# Redesigning a nanobody against a histidine phosphatase family protein

The target is a histidine phosphatase family protein from Calditrichota, possibly one domain of it, and the binder is a nanobody.

Target sequence: MPNPLKELFLKRYLNLRLKLIRHGERAYNFADELKKVKNILVLLPVGHEYEEATQDFLKQLGAIFPQGRVSTFVKSTLRKSDLNWMGVPNDTYLKVIQDGQIDLVIDLNQPQDRIVSYLVALSGAPLRLNLAEGEWDDNYNLHFRLPAGASPKQQLAHIGRQLQRLVSA

Starting binder sequence: DVQLVESGGGLVQPGGSLRLSCAASESDLYYDLMAWYRQGPGEQRELVAVILNNETSNYADSVKGRFTISRDNAKNMVYLLMSNLRPEDTAVYYCNRGFGNPWGQGTQVTVSS

Backbone model:
């Protein structure tokens, strides 16, 4: 559990970073912005990274974004020593994501995870997608609704179809 | 349960160079964020370098300017080119695909006159 003062400073820092990104968002046509996507970061749920459905989804992203480069990241990659004093990824991990020129971040975590949502806010990505309502909704600007009771495979297939529809619009 | 195999370590004099290699035996590393870690004598493992699928990379401050991480997705390989080696770089080096996989055996790098 992070220190309440650290959490306050972290939230303020996130809001300032998001203000810089959000100044451009008021003019977004999201279908047009999705057509420009080249670098995609997928934030995977812990323990699901090798599942067939996850791998199929990553391949589907290649078809949806044929010039796109997809990278994955999962929170369990981070050891305690990889976190800075604020409890977030150290500069080595964080800067590679920030410098990766990520156009679209897809957060597959359900429920929202604090560290993952912080990484979304700090990524610099203009398009930031989540699947479910949560405490950190302000860090995202694309919100996909999932079918009730859907299996993980059905959820990933639904996300792929929705992205395809938006890109094709 | 992906086994990663590190190779290319050895004994080298200060100022020397080595290239480490990382291969997966059973799966495609194509999408993964890949990293090199090292563990010196009596030390905890530390992150050395990180690379994305689009080849964007970053380094720990202690190795910036001397080490280069790279990947060849067609060959399913990740590399760490180490230049201007120092005694402080002596460690067992490990690659990791960023999913918390078990560590491999690593490859020993020893920098000594």
């Amino acid at each position: 559990m992070p220190n309440p003062l650290k959490e306050l400073f972290l939230k303020r820092y996130l809001n300032l970073r998001l203000k810089l990104i959000r100044h451009g968002e008021r003019a977004y046509n999201f279908a047009d912005e999705l057509k420009k996507v080249k670098n995609i970061l997928v934030l995977l749920p812990v323990g699901h990274e090798y599942e067939e459905a996850t791998q199929d989804f990553l391949k589907q992203l290649g078809a949806i974004f044929p010039q796109g480069r997809v990278s994955t990241f999962v929170k369990s990659t981070l050891r305690k020593s990889d976190l800075n004093w604020m409890g977030v990824p150290n500069d080595t991990y964080l800067k590679v994501i920030q410098d990766g020129q990520i156009d679209l971040v897809i957060d597959l975590n359900q429920p929202q995870d604090r560290i993952v949502s912080y990484l979304v806010a700090l990524s610099g990505a203009p398009l930031r997608l989540n699947l479910a309502e949560g405490e950190w909704d302000d860090n995202y600007n694309l919100h996909f609704r999932l079918p009730a009771g859907a299996s993980p495979k059905q959820q990933l297939a639904h996300i792929g179809r929705q992205l395809q529809r938006l890109v094709s619009a | 349960d992906v086994q990663l195999v590190e190779s290319g370590g050895g004994l080298v004099q200060p100022g020397g160079s080595l290239r480490l290699s990382c291969a997966a035996s059973e799966s495609d590393l194509y999408y993964d964020l890949m990293a090199w870690y090292r563990q010196g004598p009596g030390e905890q493992r530390e992150l050395v370098a990180v690379i994305l699928n689009n080849e964007t990379s970053n380094y720990a401050d202690s190795v910036k300017g001397r080490f280069t991480i790279s990947r060849d997705n067609a060959k399913n390989m990740v590399y760490l080119l180490m230049s201007n080696l120092r005694p402080e770089d002596t460690a067992v080096y490990y690659c990791n695909r960023g999913f918390g996989n078990p560590w491999g055996q690593g490859t020993q790098v020893t920098v000594s006159s």

Every structure here is a computed model, and whether a change raises, lowers or preserves binding was also judged by computation, not measured.

## CDR2 and CDR3 at the target's edge

Round 1. What is the predicted binding outcome of N53S/F99Y? In CDR2, the binder's N53 hydrogen-bonds through its backbone to the target's R69 and S71 and through its side chain to the backbone of V70, and packs on V70 and S71. In CDR3, F99 packs on the target's L44.

Result: a predicted improvement, so both mutations are carried forward. S53 keeps the hydrogen bonds but no longer packs on V70. Y99 leaves L44 for light contact with E49, Y50, V74 and S76. These contacts don't clearly explain the gain, or say which mutation earned it.

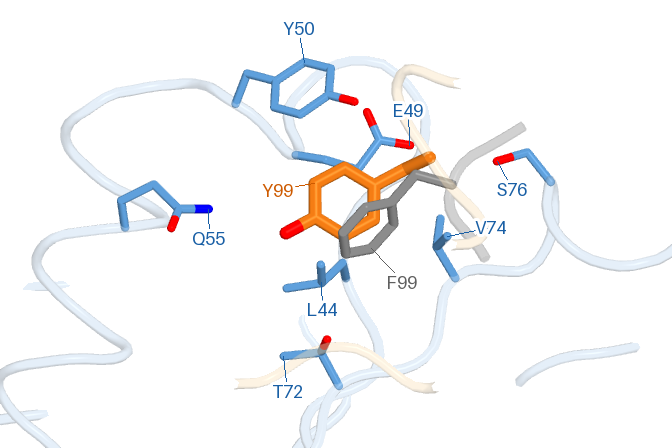
F99Y near the target's L44, E49, Y50 and V74, with the old side chain in gray, the new one in orange and the target in blue. Only one of the repeated predictions is pictured each time, with dashes for its possible hydrogen bonds; the description keeps to bonds found in a majority of the models.

## CDR1 along the target's strand

Round 2. Is the interaction with the target likely to be reinforced by Y31R/L33K/G98K? The binder's Y31 packs on the target's L58, V70 and T72, and its backbone hydrogen-bonds to T72. L33 also pairs with T72 through its backbone, and packs on F73 and Y93. G98, in CDR3, lightly touches V74, S76 and T77.

Result: no, likely undermined, and by a large margin. The model finds no dependable placement for this variant, so there are no new contacts to read. One plausible factor is that a charged lysine suits the greasy surroundings of L33 poorly.

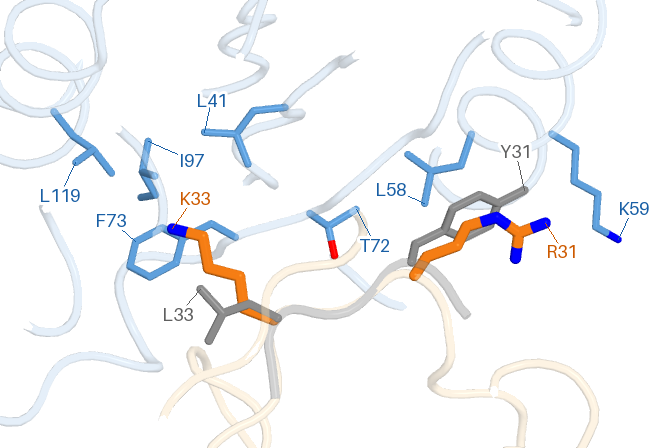
Y31R and L33K laid onto the earlier design's pose, near the target's L58, K59, T72 and F73.

Round 3. What does L33I/E55Q/N58L do to predicted affinity for the target? In the working design, the binder's L33 has the contacts just described, E55 has no steady contact, and the side chain of N58 hydrogen-bonds to the backbone of the target's D91 and T92 while packing on V96.

Result: it lowers it, by a large margin. I33 keeps only its packing on F73, and Q55 still has no steady contact. L58 packs on K95 and V96, but its side chain cannot hydrogen-bond, which probably contributes to the loss.

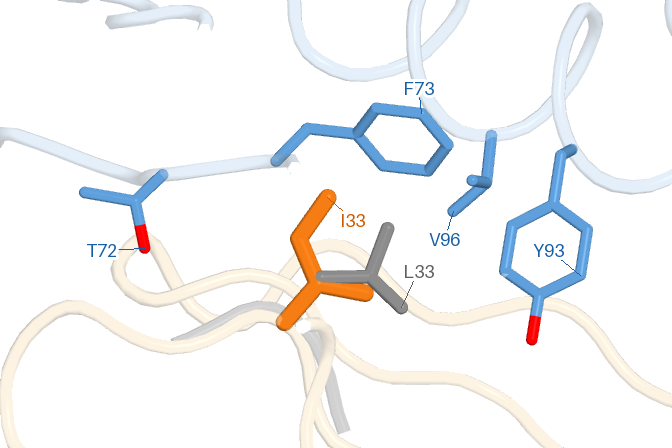
L33I beside the target's T72, F73, Y93 and V96.

## The CDR2 asparagines

Round 4. How is the N54L/N58H/G98I variant predicted to fare against the working design? The binder's N54 hydrogen-bonds to the target's N39 and to the backbone of G100, and packs on R69. N58 and G98 are as before.

Result: it fares far worse in the prediction. Again the model can't place the binder reliably. Leucine cannot make N54's side-chain hydrogen bonds, a likely handicap, though three mutations arrived together.

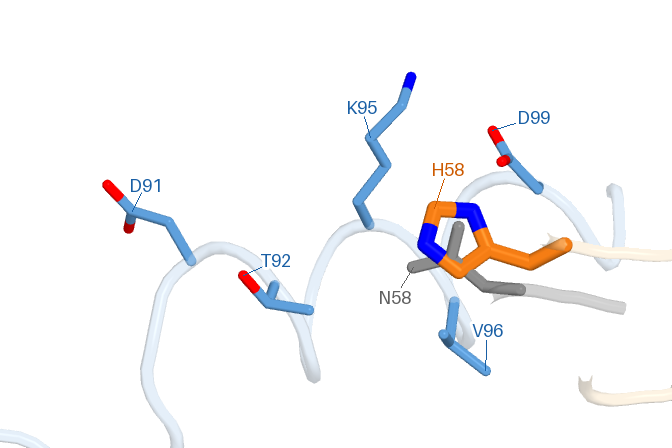
N58H near the target's D91, T92, K95 and V96.

Round 5. Assume N54Q/G98A were introduced. Is binding to the target predicted to drop? N54 has the polar contacts described above, and G98 still touches the target only lightly.

Result: yes, predicted to drop a long way, once more without a trustworthy pose. Glutamine carries the same amide as asparagine on a longer side chain, so length may matter at position 54, but this pair can't prove it.

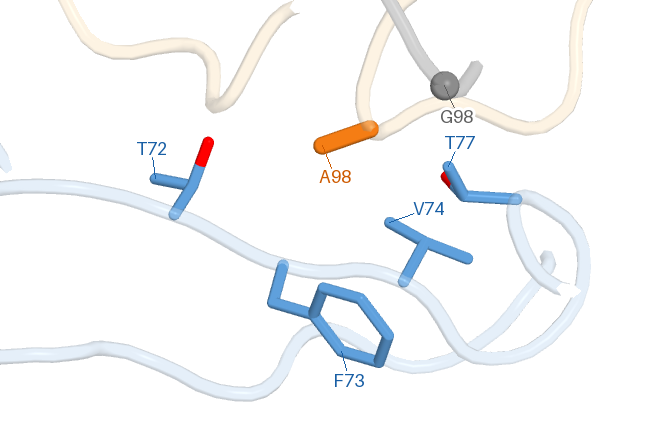
G98A near the target's T72, F73, V74 and T77.

## The CDR3 loop

Round 6. What does G98R/G100K do to the modelled binding? The binder's G98 makes light contact with the target's V74, S76 and T77, while G100 has no steady contact.

Result: it enhances predicted binding, and both mutations join the working design. R98 packs on V74, and its backbone now hydrogen-bonds to T77. K100 lightly touches S76. The firmer hold of the loop on T77 is a reasonable explanation, with R98 the more visible contributor.

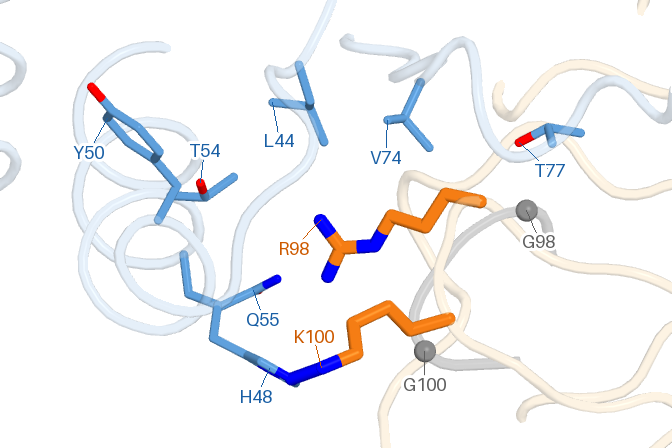
G98R and G100K near the target's V74, T77, Y50 and L44.

## CDR1 and its neighbours

Round 7. What is the expected outcome of Y31S/A35M? Y31 still packs on the target's L58, V70 and T72, with backbone hydrogen bonds to T72. The binder's A35 lightly touches Y93.

Result: a large predicted reduction. S31 packs only on V70 and keeps one backbone hydrogen bond with T72, while M35 packs on T77 and Y93. Serine is too small to replace tyrosine's aromatic surface, which may be part of the cost.

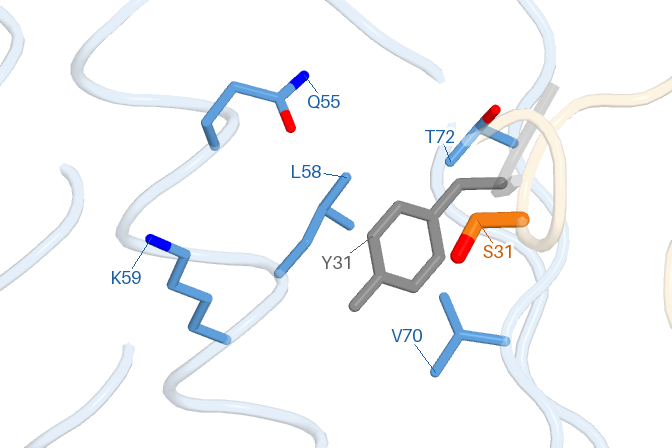
Y31S near the target's L58, K59, V70 and T72.

Round 8. Is the interaction likely to be reinforced by N54Q/R98H? N54 holds the target's N39, R69 and G100. R98 packs on V74 and hydrogen-bonds to T77 through its backbone.

Result: no, likely undermined, and severely. Q54 has no steady contact left. H98 packs on F73 and Y93 and hydrogen-bonds to Y93, but the link to T77 is gone. The new contacts apparently don't make up for those lost at the two positions.

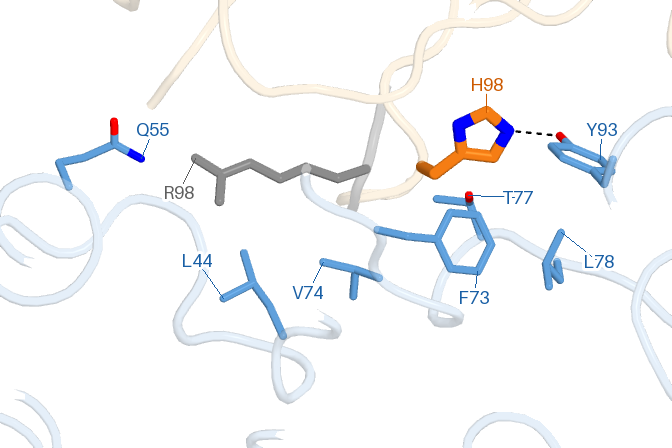
R98H near the target's F73, V74, T77 and Y93.

Round 9. What does Y31R/N96E do to predicted affinity? Y31 has the contacts listed above, and the binder's N96, in CDR3, hydrogen-bonds to the target's R79.

Result: it lowers it, though less drastically than the previous round. E96 forms a salt bridge with R79, as opposite charges should. R31 still packs on L58 and keeps one backbone hydrogen bond with T72, but loses its packing on V70 and T72. The loss of tyrosine's aromatic surface may outweigh the new salt bridge.

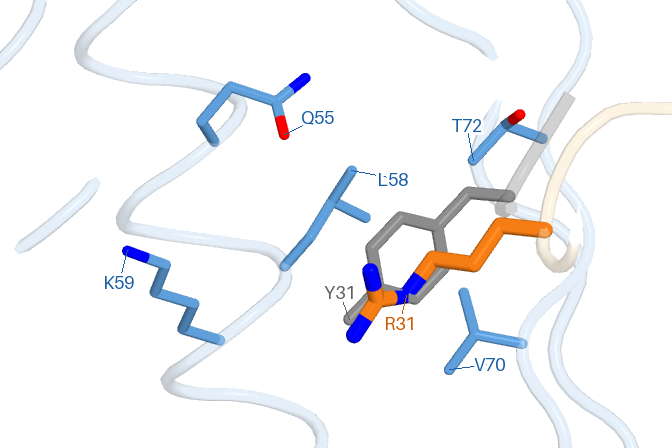
Y31R near the target's L58, K59, V70 and T72.

## CDR2 and CDR3 together

Round 10. How does the S53V/R98N variant compare with the working design in the predictions? The binder's S53 hydrogen-bonds to the backbone of the target's V70 through its side chain and to S71 through its backbone. R98 holds V74 and T77.

Result: it fares much worse. V53 keeps backbone hydrogen bonds, to R69 and S71, but its side chain cannot make the one to V70. N98 hydrogen-bonds to the backbone of T72 and packs on F73 and T77, without R98's backbone link to T77. Either loss could contribute.

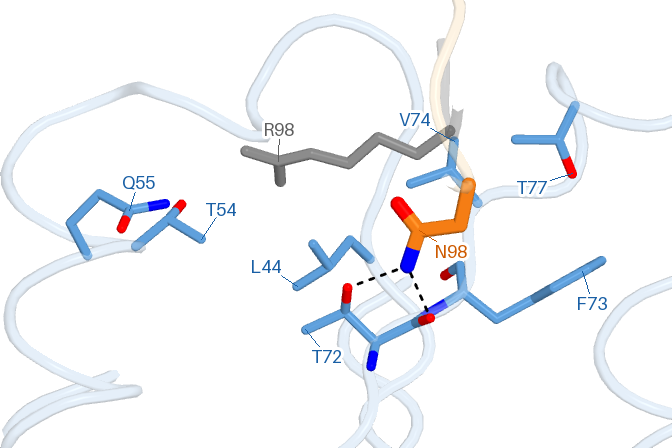
R98N near the target's T72, F73, V74 and T77.

Round 11. Assume Y31R/L52I/R98L were introduced. Is binding predicted to drop? Y31 and R98 have their usual contacts, and the binder's L52, in CDR2, packs on the target's V96.

Result: yes, a steep drop is predicted. With no reliable pose, the contacts can't say why. All that can be added is that arginine again replaces an aromatic residue at position 31.

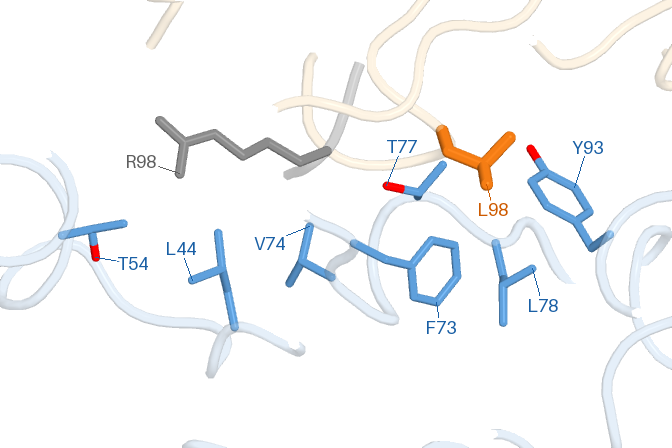
R98L laid onto the earlier design's pose, near the target's F73, V74, T77 and Y93.

Round 12. What does N58T/Y99F do to the modelled binding? N58 hydrogen-bonds to the backbone of the target's T92 and packs on K95 and V96. Y99 lightly touches G47, H48 and S76.

Result: it leaves predicted binding about unchanged, so the working design stays as it was. T58 keeps the hydrogen bond and adds packing on T92, while F99 packs on S76. Threonine's hydroxyl probably lets it stand in for asparagine here.

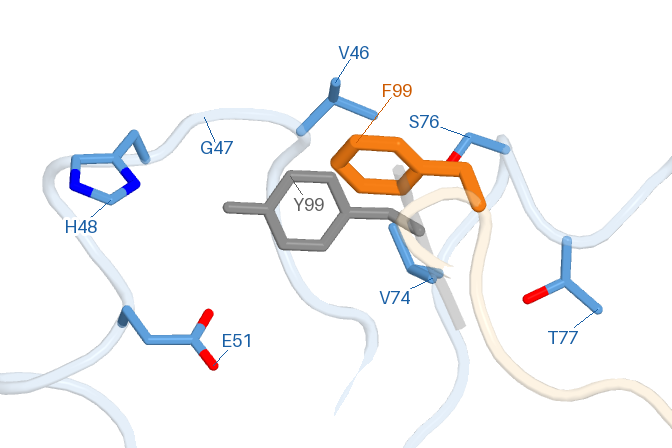
Y99F near the target's G47, H48, V74 and S76.

Round 13. What is the predicted outcome of N58S/R98V/Y99F? The starting contacts are those of the last round, plus R98's packing on V74 and its backbone hydrogen bonds to T77.

Result: an improvement is predicted, and all three mutations are carried forward. F99 now packs on the target's F73, K75, L78, D82, P89 and Y93, and its backbone bonds to T77. V98 packs on Y93, K100 packs on E49 and V74, and S58 keeps the bond to T92. In exchange, L33 loses its contacts with T72 and F73. The likely benefit is F99's broad aromatic packing, though no single mutation can be credited.

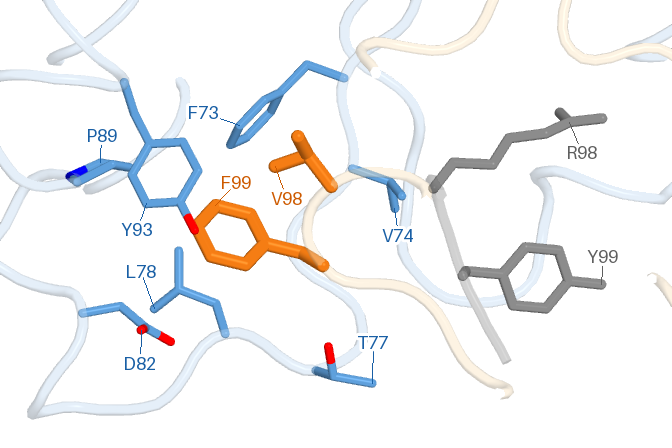
Y99F and R98V, with the old binder laid onto the new pose, near the target's F73, L78, P89 and Y93.

## The aromatic contact and its surroundings

Round 14. Is the interaction likely to be reinforced by L33F/Y59I? The binder's L33 now packs on the target's S71, and Y59, in CDR2, lightly touches T92.

Result: no, likely undermined, by a wide margin. F33 actually packs on more residues (L41, S71, T72, F73 and I97), and I59 still touches T92. The contact list doesn't explain the fall; strain from fitting the larger ring is one possibility.

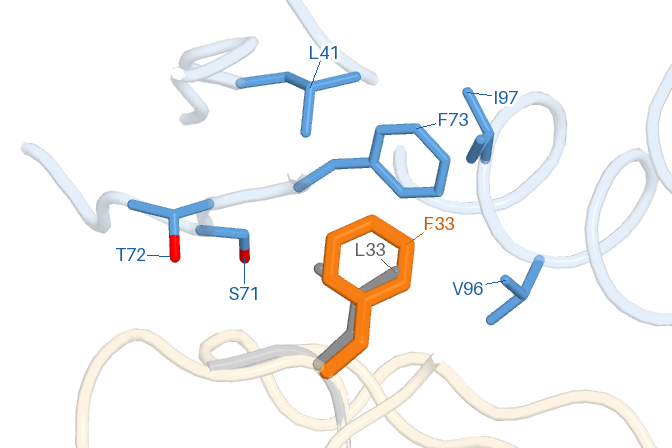
L33F near the target's L41, S71, F73 and I97.

Round 15. What does T56R/F99I do to predicted affinity? The binder's T56 packs on the target's D99 and G100, and F99 has the broad contacts gained in round 13.

Result: it lowers it greatly. R56 adds packing on Q101 and a hydrogen bond to it, but I99 packs only on L44 and V74 and loses T77. Isoleucine has no aromatic ring to replace phenylalanine's, a likely part of the problem.

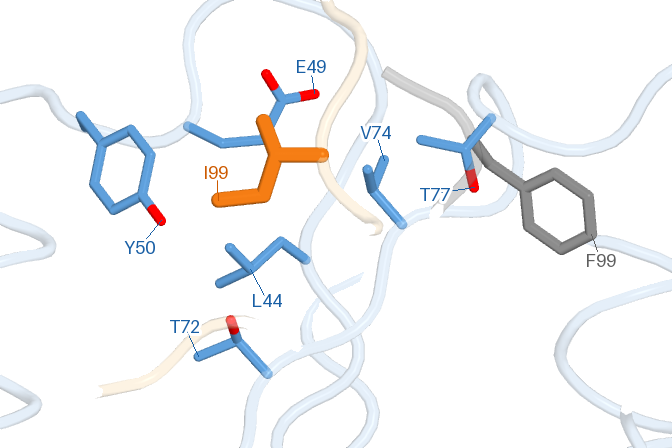
F99I, with the old binder laid onto the new pose, near the target's L44, Y50, V74 and T77.

Round 16. How is the Y59I/F99W variant predicted to fare against the working design? Y59 lightly touches the target's T92, and F99 packs on the group around F73, L78 and Y93.

Result: it fares worse. I59 changes little, but W99 packs on L44, E51 and T54 instead, giving up F99's contacts. Tryptophan is aromatic too, so its larger size may be what doesn't suit the site.

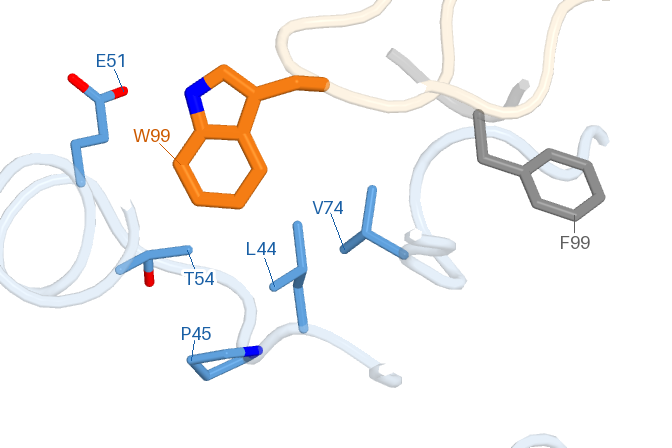
F99W, with the old binder laid onto the new pose, near the target's L44, E51, T54 and V74.

Round 17. Assume Y31H/S53N were introduced. Is binding predicted to drop? Y31 packs on the target's L58 and V70 and bonds to T72 through its backbone. S53 hydrogen-bonds to R69, V70 and S71.

Result: no, it is predicted to stay about level, and the working design is kept. H31 packs on L58, keeps the T72 bonds and adds a side-chain hydrogen bond to the backbone of V70. N53 still bonds to R69, V70 and S71. Histidine is also aromatic and polar, which may be why it is tolerated.

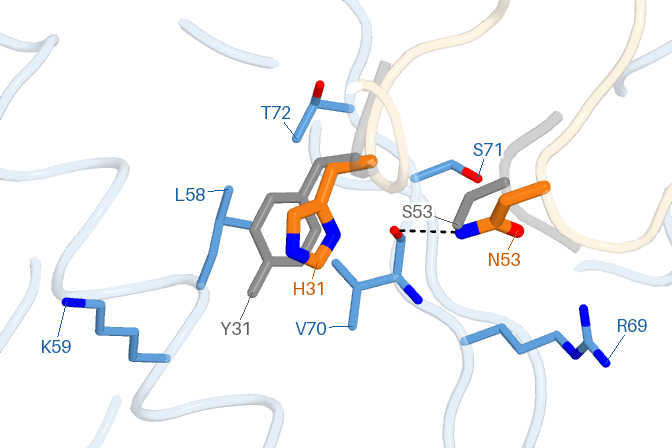
Y31H and S53N near the target's L58, R69, V70 and T72.

## What this target wants from a binder

The best design overall is the one from round 13, predicted to bind far better than the start. It differs from the start by N53S, N58S, G98V and G100K; position 99 is phenylalanine again, but with far wider contacts.

Final binder sequence: DVQLVESGGGLVQPGGSLRLSCAASESDLYYDLMAWYRQGPGEQRELVAVILSNETSSYADSVKGRFTISRDNAKNMVYLLMSNLRPEDTAVYYCNRVFKNPWGQGTQVTVSS

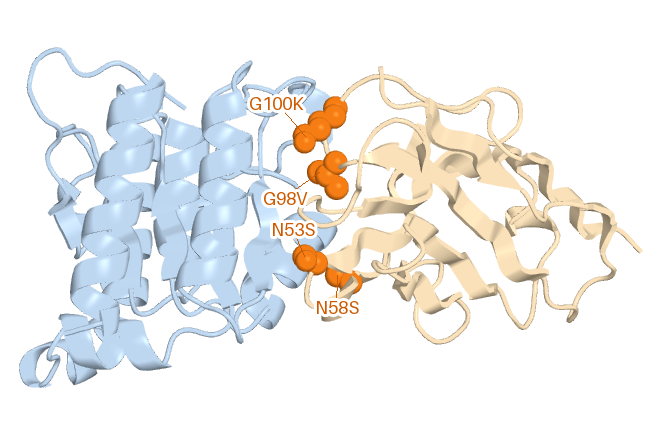
The whole final complex, target in pale blue and binder in pale orange, with the side chains that differ from the start as orange spheres.

The predictions favor an aromatic residue at binder position 31, against the target's L58 and V70: tyrosine and histidine rank about level, while every variant with arginine or serine there ranks lower. At 33 they favor leucine over lysine, isoleucine or phenylalanine. At 54 they favor asparagine, whose side chain reaches the target's N39 and G100; leucine and glutamine appear only in variants that fall far behind.

Position 53 accepts serine or asparagine, and 58 accepts asparagine, serine or threonine, all able to hydrogen-bond to the target's backbone. Greasy replacements at either are best avoided.

In CDR3, the predictions favor phenylalanine at 99, filling the site around the target's F73, L78 and Y93, with valine at 98 and lysine at 100. Isoleucine and tryptophan at 99 lose that site. Position 98 follows no simple rule: arginine helped in one setting and valine in another, while leucine and isoleucine sat in poor variants.

Most of these mutations were tried in combination, so each lesson is a lead to test singly, not a settled rule.